# Fitting a helical minibinder to a haloarchaeal protein

Our target was the bacterio-opsin linked product from Halobacteria, or possibly one domain of it: MFTVEQQATIDAPPGDVFSFLDDPRNHVKITPGLITVTDVEALASGGKRAKYRYKLAGVELVGTVEDIERVPERRLVQELTGAIDGTITYRLSGDDTTSLTYEAEYDLPDTVIESVLAPIAKAYNKREAAATVDNLTTFLEH

Our starting point was this 73-residue minibinder: SLPLPEQLRIVEGEAEGYDRRARAVAEKIFAMQLAAEDASEEEAELFRLMDERMALSKLAVRLERRIIEQEQQ

Computed backbone of the complex, before any changes:
């Protein structure tokens, strides 16, 4: 299991930040390894479920992402299943600007890369999380 | 200078190139590990390729935003 946390201040109100994150198609715009998001389906809870195609070190990973906790303008928790098992949590606060905390926990398949790629995957996830938050900040400012 | 959509296509093509190179290095690391060889240099190269790929993602995001802004004018 790998965990990563990033924080940022975004020059946009929490409602705008939440609305951007709330659409899984927008995540393709900010997450470097995310290739596609398809089969977007609205849930009774108001959240979404979708299929993801993600690339790690050139290897395509496919699965499902689902909103499992949704508090408008304050928190979004997404569960990943399939090739990647884990959760991503977005916590938002503020008024005119947003204080964002991004937290992710992942498990990778044990059978292929456990003994050697664990350090690589951990460092890469940290870099990708930082890039995702930076891209989100850049996309929403101005 | 090139139109913004063409600049974006070029950036996306370069990113795909880095993806192909990263896969090749990752496959080499796997083979070296199976042979009990030290892959430290290859791991460093993989990190560099992945960092360059991420830099292109940031550039692509800025280009996409500029395209949207241009379309709104």
């Amino acid at each position: 299991m790998f965990t990563v946390e990033q924080q940022a201040t975004i020059d946009a109100p929490p409602g705008d930040v939440f609305s951007f994150l709330d659409d899984p198609r927008n995540h393709v715009k900010i997450t470097p390894g995310l290739i596609t998001v398809t089969d977007v389906e609205a849930l009774a809870s108001g959240g979404k479920r979708a299929k993801y195609r993600y690339k790690l070190a050139g290897v395509e990973l496919v699965g499902t992402v689902e909103d499992i906790e949704r508090v408008p303008e304050r928190r979004l928790v997404q569960e990943l299943t399939g090739a990647i098992d884990g959760t991503i949590t977005y916590r938002l606060s503020g008024d005119d600007t947003t204080s964002l905390t991004y937290e992710a926990e992942y498990d990778l398949p044990d059978t292929v890369i456990e003994s050697v790629l664990a350090p690589i995957a951990k460092a890469y996830n940290k870099r990708e999380a930082a890039a995702t938050v930076d891209n989100l900040t850049t996309f929403l400012e101005h | 200078s090139l139109p913004l959509p063409e600049q974006l296509r070029i950036v996306e093509g370069e990113a795909e190139g880095y993806d192909r190179r990263a896969r090749a290095v990752a496959e080499k690391i796997f083979a070296m590990q199976l042979a009990a060889e030290d892959a430290s240099e290859e791991e460093a190269e993989l990190f560099r390729l992945m960092d360059e790929r991420m830099a292109l993602s940031k550039l692509a995001v800025r280009l996409e935003r500029r395209i949207i802004e241009q379309e709104q004018q």

Let's walk across the site. At one end, the target offered K55, A57 and G58, together with a hydrophobic stretch around V116 and I120. In the middle lay its P32, Y124 and R127, and at the far end its K29, N135, T138, F139 and E141. The binder's helix 1 touched the first region, while helix 2 ran across all three.

The structures and binding effects here were all computed rather than measured, so they could be mistaken. Each mutant was made from the best design so far, which I'll call the incumbent, and was compared with it.

## The C-terminal part of helix 2

We began with V61T in the binder, which was predicted to be advantageous. Valine had rested against target N135 and F139. Threonine kept the N135 contact and added a hydrogen bond to the backbone of target K29. The two side chains have nearly the same shape, so the likely benefit was a hydroxyl that found a partner without needing more room. Contacts changed elsewhere too: binder R23 gained a backbone hydrogen bond with target A57, and binder D19 lost its salt bridge to target K55. This mutant became the incumbent.

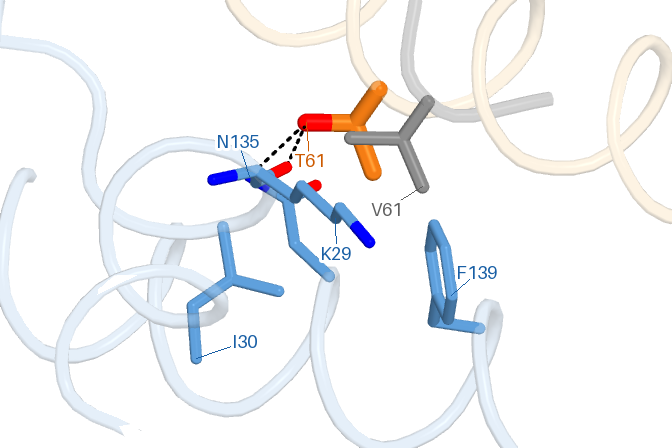
V61T beside target K29, I30, N135 and F139, with the old side chain in gray, the new one in orange and target residues in blue. Throughout, dashed lines are the polar contacts of just the one model drawn; some don't hold up in repeat predictions, and the text doesn't count them.

Next came R65K/I68Y, which was expected to enhance affinity. Lysine did what arginine had done, donating hydrogen bonds to the backbone of target T138 and E141 while lying against F139. Tyrosine at 68 only grazed target F139, where isoleucine had made fuller contact. These contacts did not explain the gain, and this mutant alone could not tell us which substitution mattered. Both were carried forward.

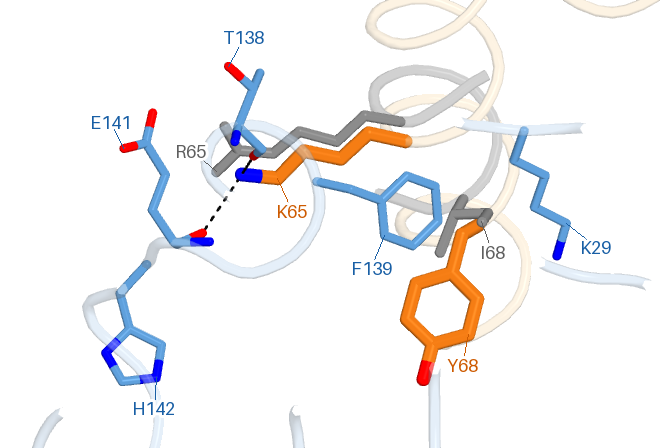
R65K/I68Y with target K29, T138, F139, E141 and H142.

## Across both helices

F47I, nearer the start of helix 2, was predicted to be tolerated, with no real change. Phenylalanine had touched target A123 and Y124, and its backbone had hydrogen-bonded to Y124. Isoleucine met target I120 instead, while the backbones of binder M50 and D51 took up bonds to target Y124. It looked like an even trade between hydrophobic contacts, and the incumbent stayed.

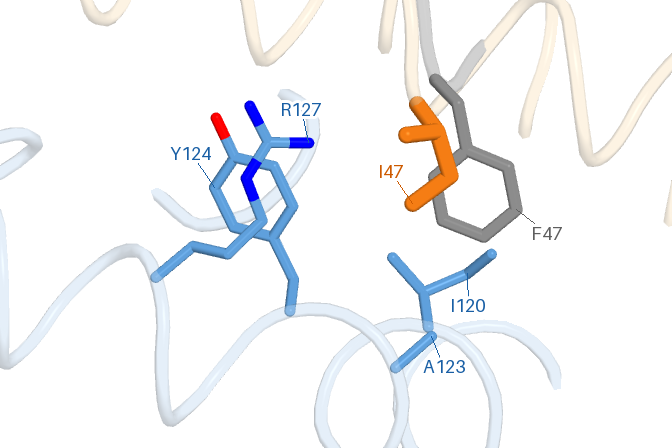
F47I among target I120, A123, Y124 and R127.

K65N was predicted to be severely damaging. Asparagine still touched target F139, but the hydrogen bonds to the backbone of T138 and E141 were gone. Why, when asparagine is also a donor? It is much shorter than lysine and uncharged, so it probably could neither reach those carbonyls nor attract them as strongly. Lysine remained.

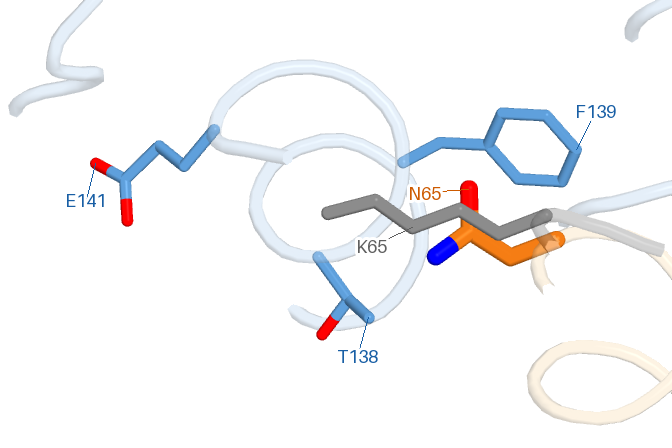
K65N near target T138, F139 and E141.

Over on helix 1, D19Y was expected to leave affinity about the same. Aspartate had lain against target K55, whereas tyrosine reached target A57 and Y124 and hydrogen-bonded to the latter. The binder shifted, bringing its E16 into a salt bridge with target K55 and its R23 and A26 onto target L117 and P119. In exchange, binder A22 and R23 left target A57 and G58. Gains and losses apparently cancelled, and the substitution was not kept.

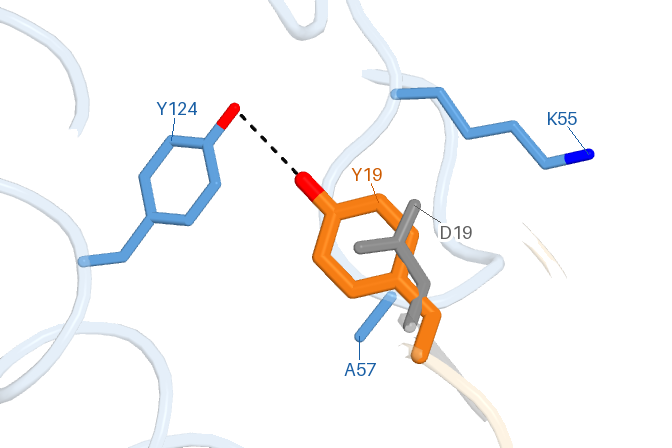
D19Y with target K55, A57 and Y124, the old binder laid onto the new pose.

T61W was expected to reduce affinity sharply. Tryptophan spread over target K29, T31, P32 and N135, but gave up threonine's hydrogen bond to the K29 backbone and its contact with F139. Binder M54, S57 and E64 each lost a contact as well, although binder D19 regained its salt bridge. I read this as a large ring wedging the helix away from the surface. The mutant was discarded.

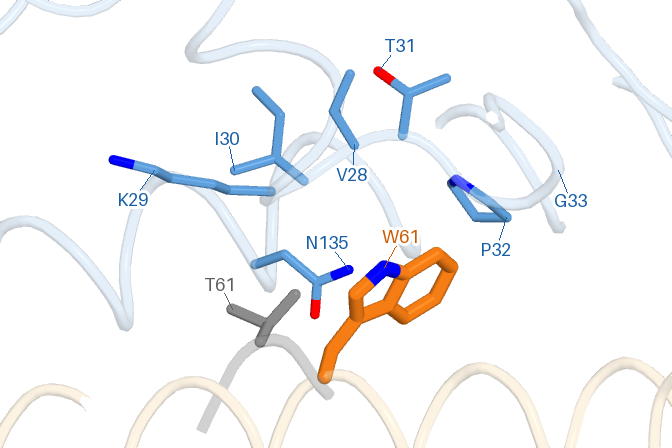
T61W beside target residues V28 through G33 and N135.

The double mutant M54Y/E64Y was predicted to be neutral. Tyrosine at 54 preserved methionine's contacts with target Y124, R127, E128 and A131, and added both a contact with P32 and a hydrogen bond to E128. Tyrosine at 64 leaned on target K29, as glutamate had. Elsewhere, binder K58 gained a salt bridge to target D134, while binder R23 and M50 each lost an interaction. The extra contacts brought no net benefit, and neither substitution went forward.

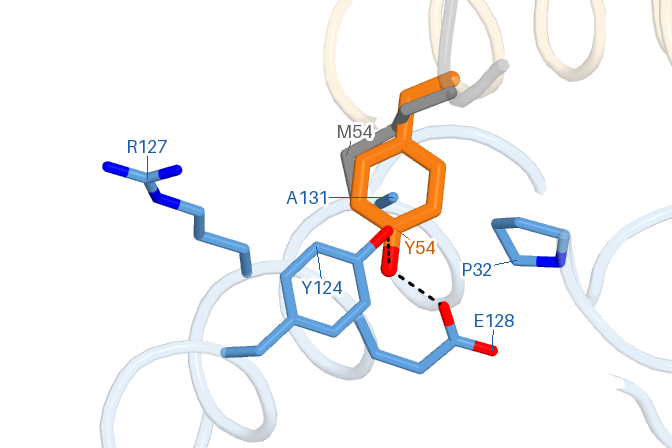
M54Y among target P32, Y124, R127, E128 and A131.

K65Y was predicted to be damaging. Tyrosine maintained the contact with target F139 but, like asparagine, made no hydrogen bonds to the backbone of T138 and E141. The penalty was smaller than with asparagine, perhaps because a ring is a better partner for phenylalanine. Still, packing did not appear to replace the polar bonds, and we kept lysine.

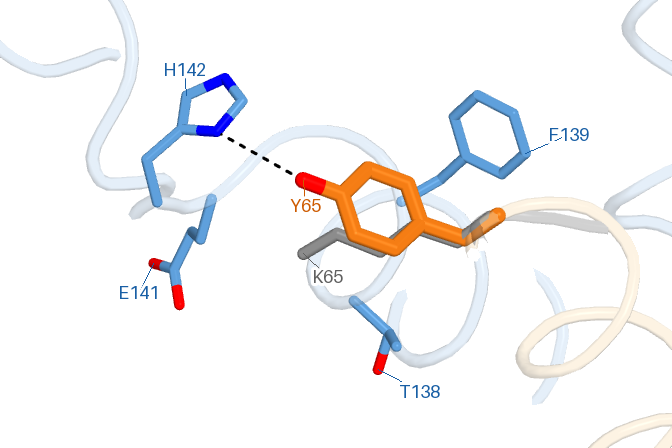
K65Y with target T138, F139, E141 and H142.

## Around target N135

K58H was expected to enhance affinity. Lysine had only brushed target A131 and N135. Histidine settled against A131 and formed a hydrogen bond with N135. A compact ring with polar nitrogens can pack and bond at once, and it has less flexibility to lose than lysine, which may be why it suited this spot. Binder H58 joined T61, K65 and Y68 in the incumbent.

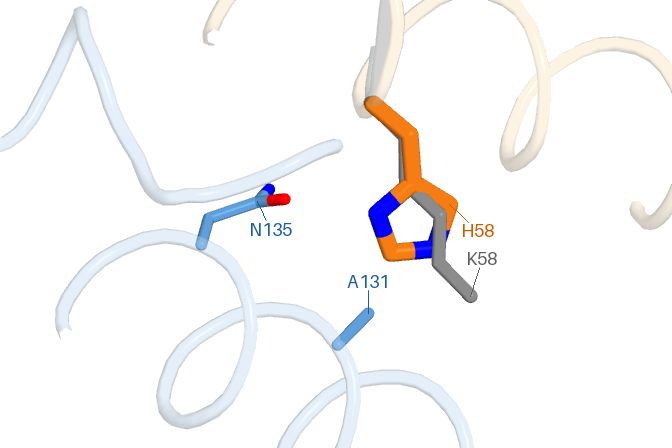
K58H next to target A131 and N135.

The reversion T61V was predicted to be damaging. By now, threonine was hydrogen-bonding to both the target K29 backbone and N135, and lying against N135 and F139. Valine retained only the packing against N135. This comparison essentially swapped a hydroxyl for a methyl, so it supported the idea that the hydroxyl was doing useful work. Threonine stayed.

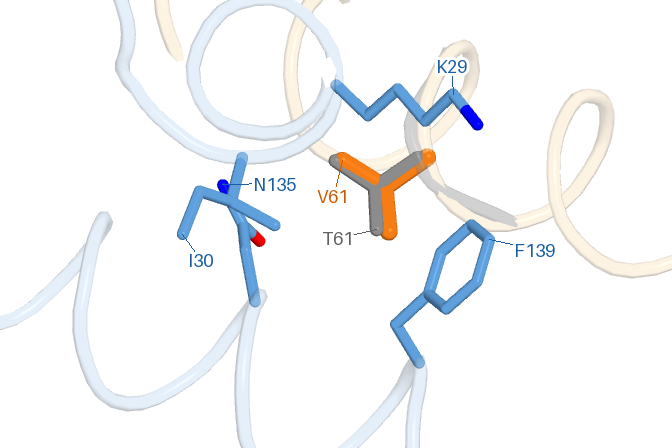
T61V with target K29, I30, N135 and F139.

## Helix 1 and the start of helix 2

Q33N was predicted to be tolerated, leaving affinity much as it was. Both amides merely skimmed target V116, so shortening the side chain probably had little to disturb. Binder E27 and F30 picked up contacts with target I113 to no evident advantage, and the incumbent stood.

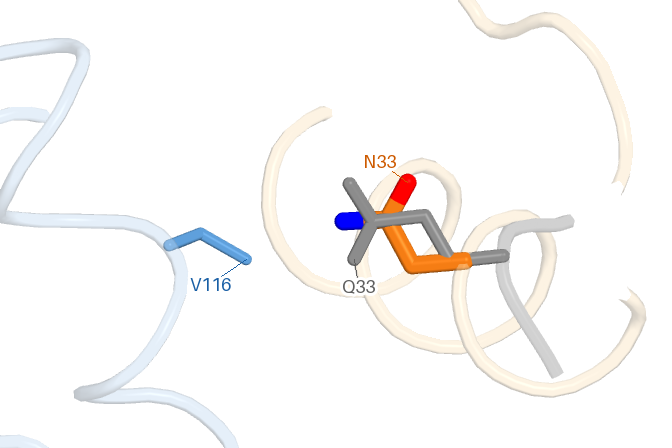
Q33N near target V116.

For E43M/L46F, the prediction was again essentially no change. Glutamate at 43 had lacked a stable partner, and methionine found target I120. Phenylalanine at 46 kept leucine's contact with I120 but lost target A57, as did binder A22 and M50. More hydrophobic surface on one patch seemed to be offset by withdrawal from another. Neither substitution was retained.

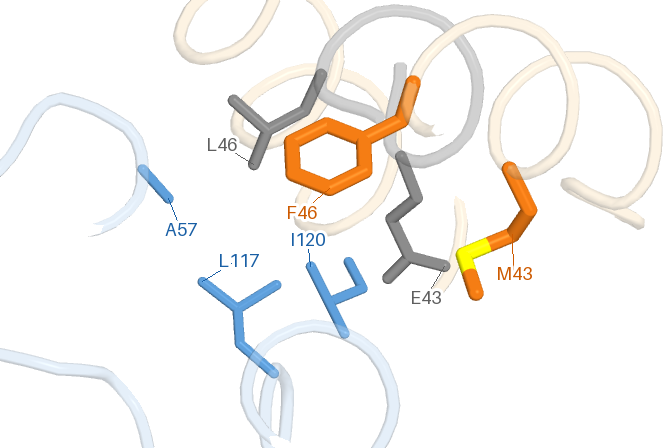
E43M/L46F with target A57, L117 and I120.

D19W/L46Y was expected neither to enhance nor to reduce affinity. Where aspartate had touched only target K55, tryptophan covered the whole run from K55 to G58. Tyrosine at 46 held on to target I120 and let go of A57. Binder E16 gained a salt bridge to target K55, but binder A22, F47 and M50 each lost a contact. These larger rings apparently redistributed the packing without improving it, and the pair was dropped.

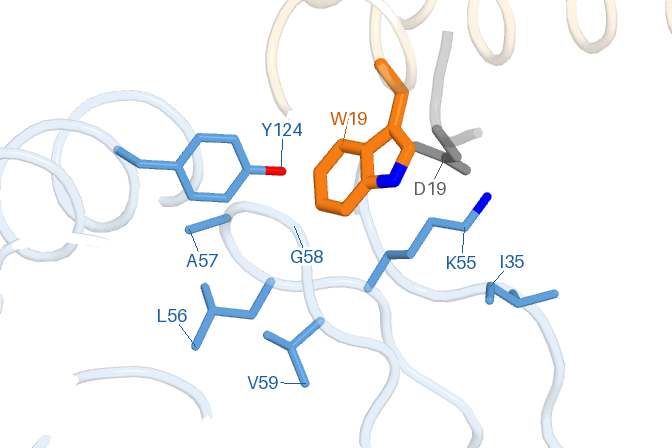
D19W beside target I35, K55 through V59, and Y124.

I29T was predicted to be tolerated, with little effect. Isoleucine had rested on target V116, while the smaller, more polar threonine had no consistent partner. Other contacts came and went, including a new hydrogen bond from binder S57 to target N135. The isoleucine contact therefore seemed dispensable or easily compensated. The incumbent was unchanged.

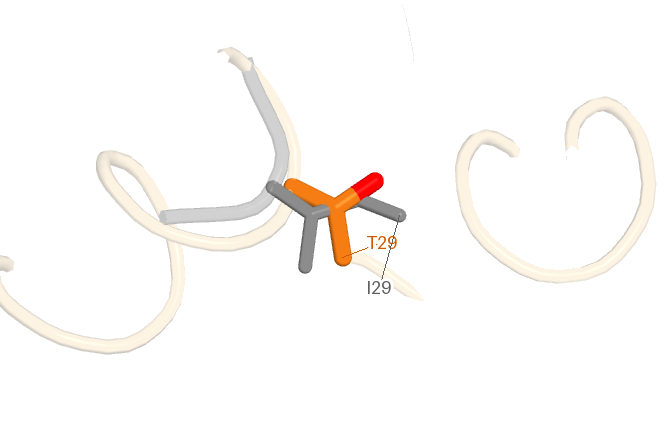
I29T with the old binder laid onto the new pose and no target residue close enough to draw.

## The target-facing side of helix 2

The reversion K65R was expected to reduce affinity. Arginine touched target F139 but missed lysine's hydrogen bonds to the backbone of T138 and E141. You'll recall that arginine had made those bonds in the starting design, so their geometry probably depended on the surrounding residues. In this background, positive charge alone did not seem sufficient, and lysine was retained.

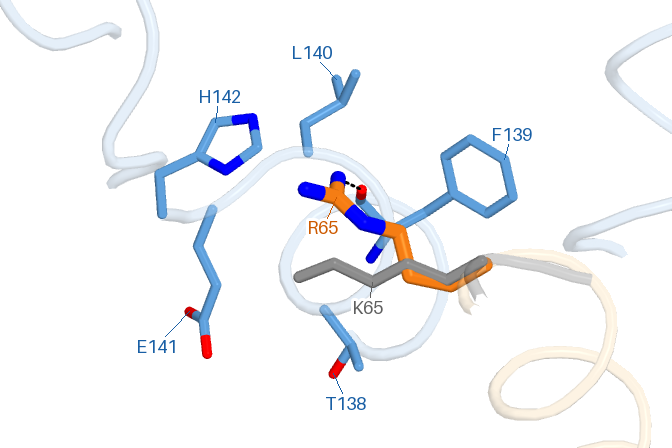
K65R beside target residues T138 through H142.

F47N was predicted to be advantageous. Phenylalanine had been lying on target I120 and Y124. Asparagine instead lay against target R127 and hydrogen-bonded to it, a natural pairing for an amide oxygen. The binder also moved: its A26 and I29 gained target I120 and P119, its D19 passed from target K55 to A57, and its A22 and R23 left target A57 and G58. Isoleucine at 47 had been neutral and could offer no such side-chain bond, so the gain may have come from the polar contact, the new pose or both. This mutant became the incumbent.

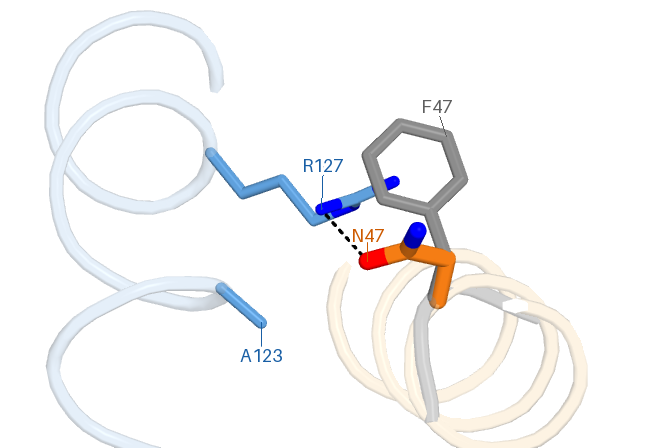
F47N with target A123 and R127, the old binder laid onto the new pose.

R62K was expected to make no appreciable difference to affinity. Arginine had scarcely reached target T138, and lysine made firmer contact with it. The charge was conserved and no hydrogen bond appeared, which may explain why so little changed. Arginine stayed.

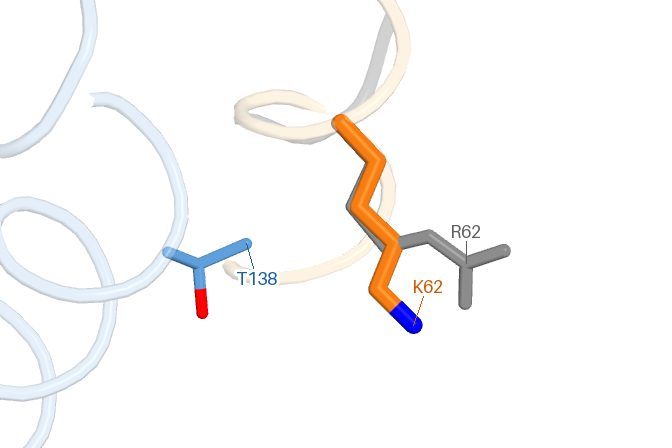
R62K next to target T138.

M50I was predicted to be tolerated but no better. Isoleucine preserved methionine's contacts with target Y124 and R127 and added A123. Either hydrophobic side chain, flexible or branched, seemed able to cover this face of the target helix. We continued with methionine.

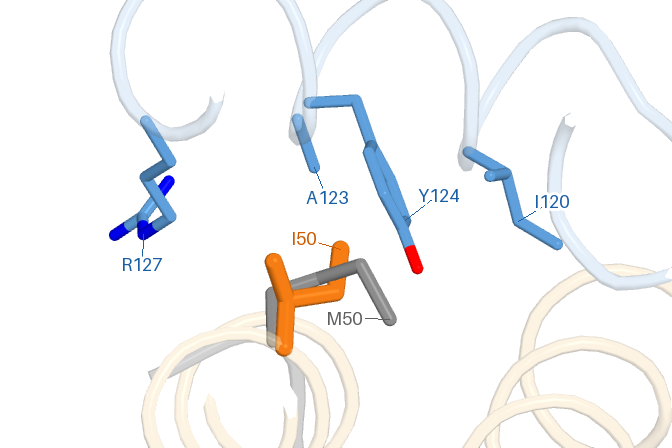
M50I among target I120, A123, Y124 and R127.

S57R/E64W was predicted to be damaging. Arginine stayed against target P32 and bonded to its backbone, but serine's hydrogen bond to target N135 was lost. Tryptophan touched target K29, as glutamate had. Meanwhile, binder M54 came away from target E128 and A131. Added bulk may have unseated the middle of the helix, though we could not assign the loss to either substitution alone. Both were rejected.

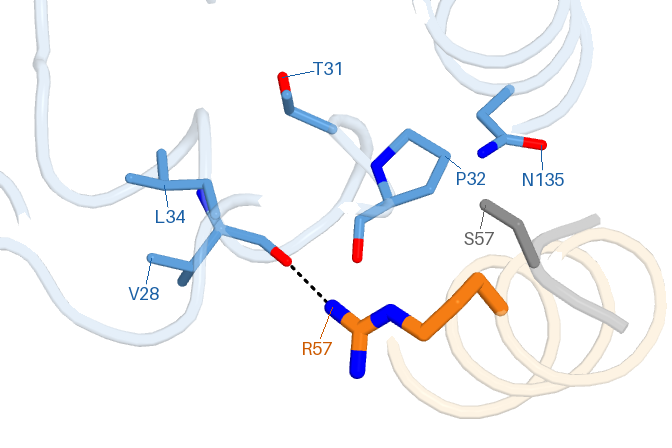
S57R with target V28, T31, P32, L34 and N135.

## The whole interface

The best design carried F47N/K58H/T61/R65K/I68Y, with T61 coming from V61T, and was predicted to bind far better than the start, through a confidently modelled interface. Here is its sequence: SLPLPEQLRIVEGEAEGYDRRARAVAEKIFAMQLAAEDASEEEAELNRLMDERMALSHLATRLEKRIYEQEQQ

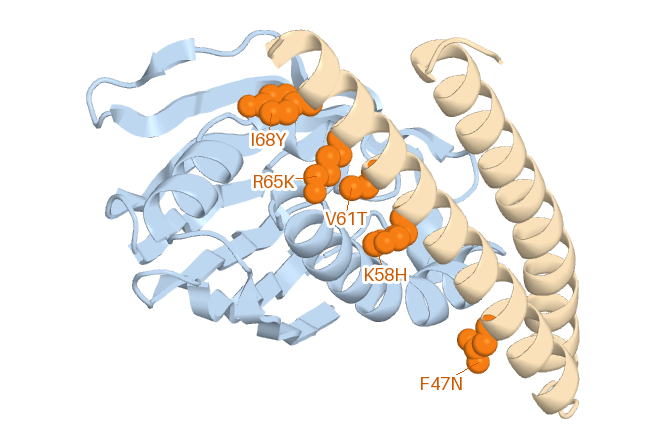
The final complex, with the target in pale blue, the binder in pale orange and side chains that differ from the start as orange spheres.

So what did this target want? The predictions favored well-placed polar groups along binder helix 2. At 65 they preferred lysine, reaching the backbone of target T138 and E141. At 61 they preferred a small threonine, bonding to the target K29 backbone and N135. Histidine at 58 engaged target N135 and T138, and asparagine at 47 met target R127 alongside the salt bridge from binder D51.

Among these polar contacts, binder M50 and M54 supplied hydrophobic packing over target Y124 and R127, with isoleucine an acceptable alternative at 50. Binder A26, I29, F30 and L46 covered the target's hydrophobic stretch around V116, P119 and I120. None of the mutants tried in helix 1 changed predicted binding appreciably.

The predictions argued against asparagine, tyrosine or arginine at 65, against valine or tryptophan at 61, and against enlarging 57 and 64 together. Larger aromatic residues often added contacts without adding predicted affinity. What the predictions favored most was a side chain of suitable length to make a hydrogen bond while leaving helix 2 closely seated.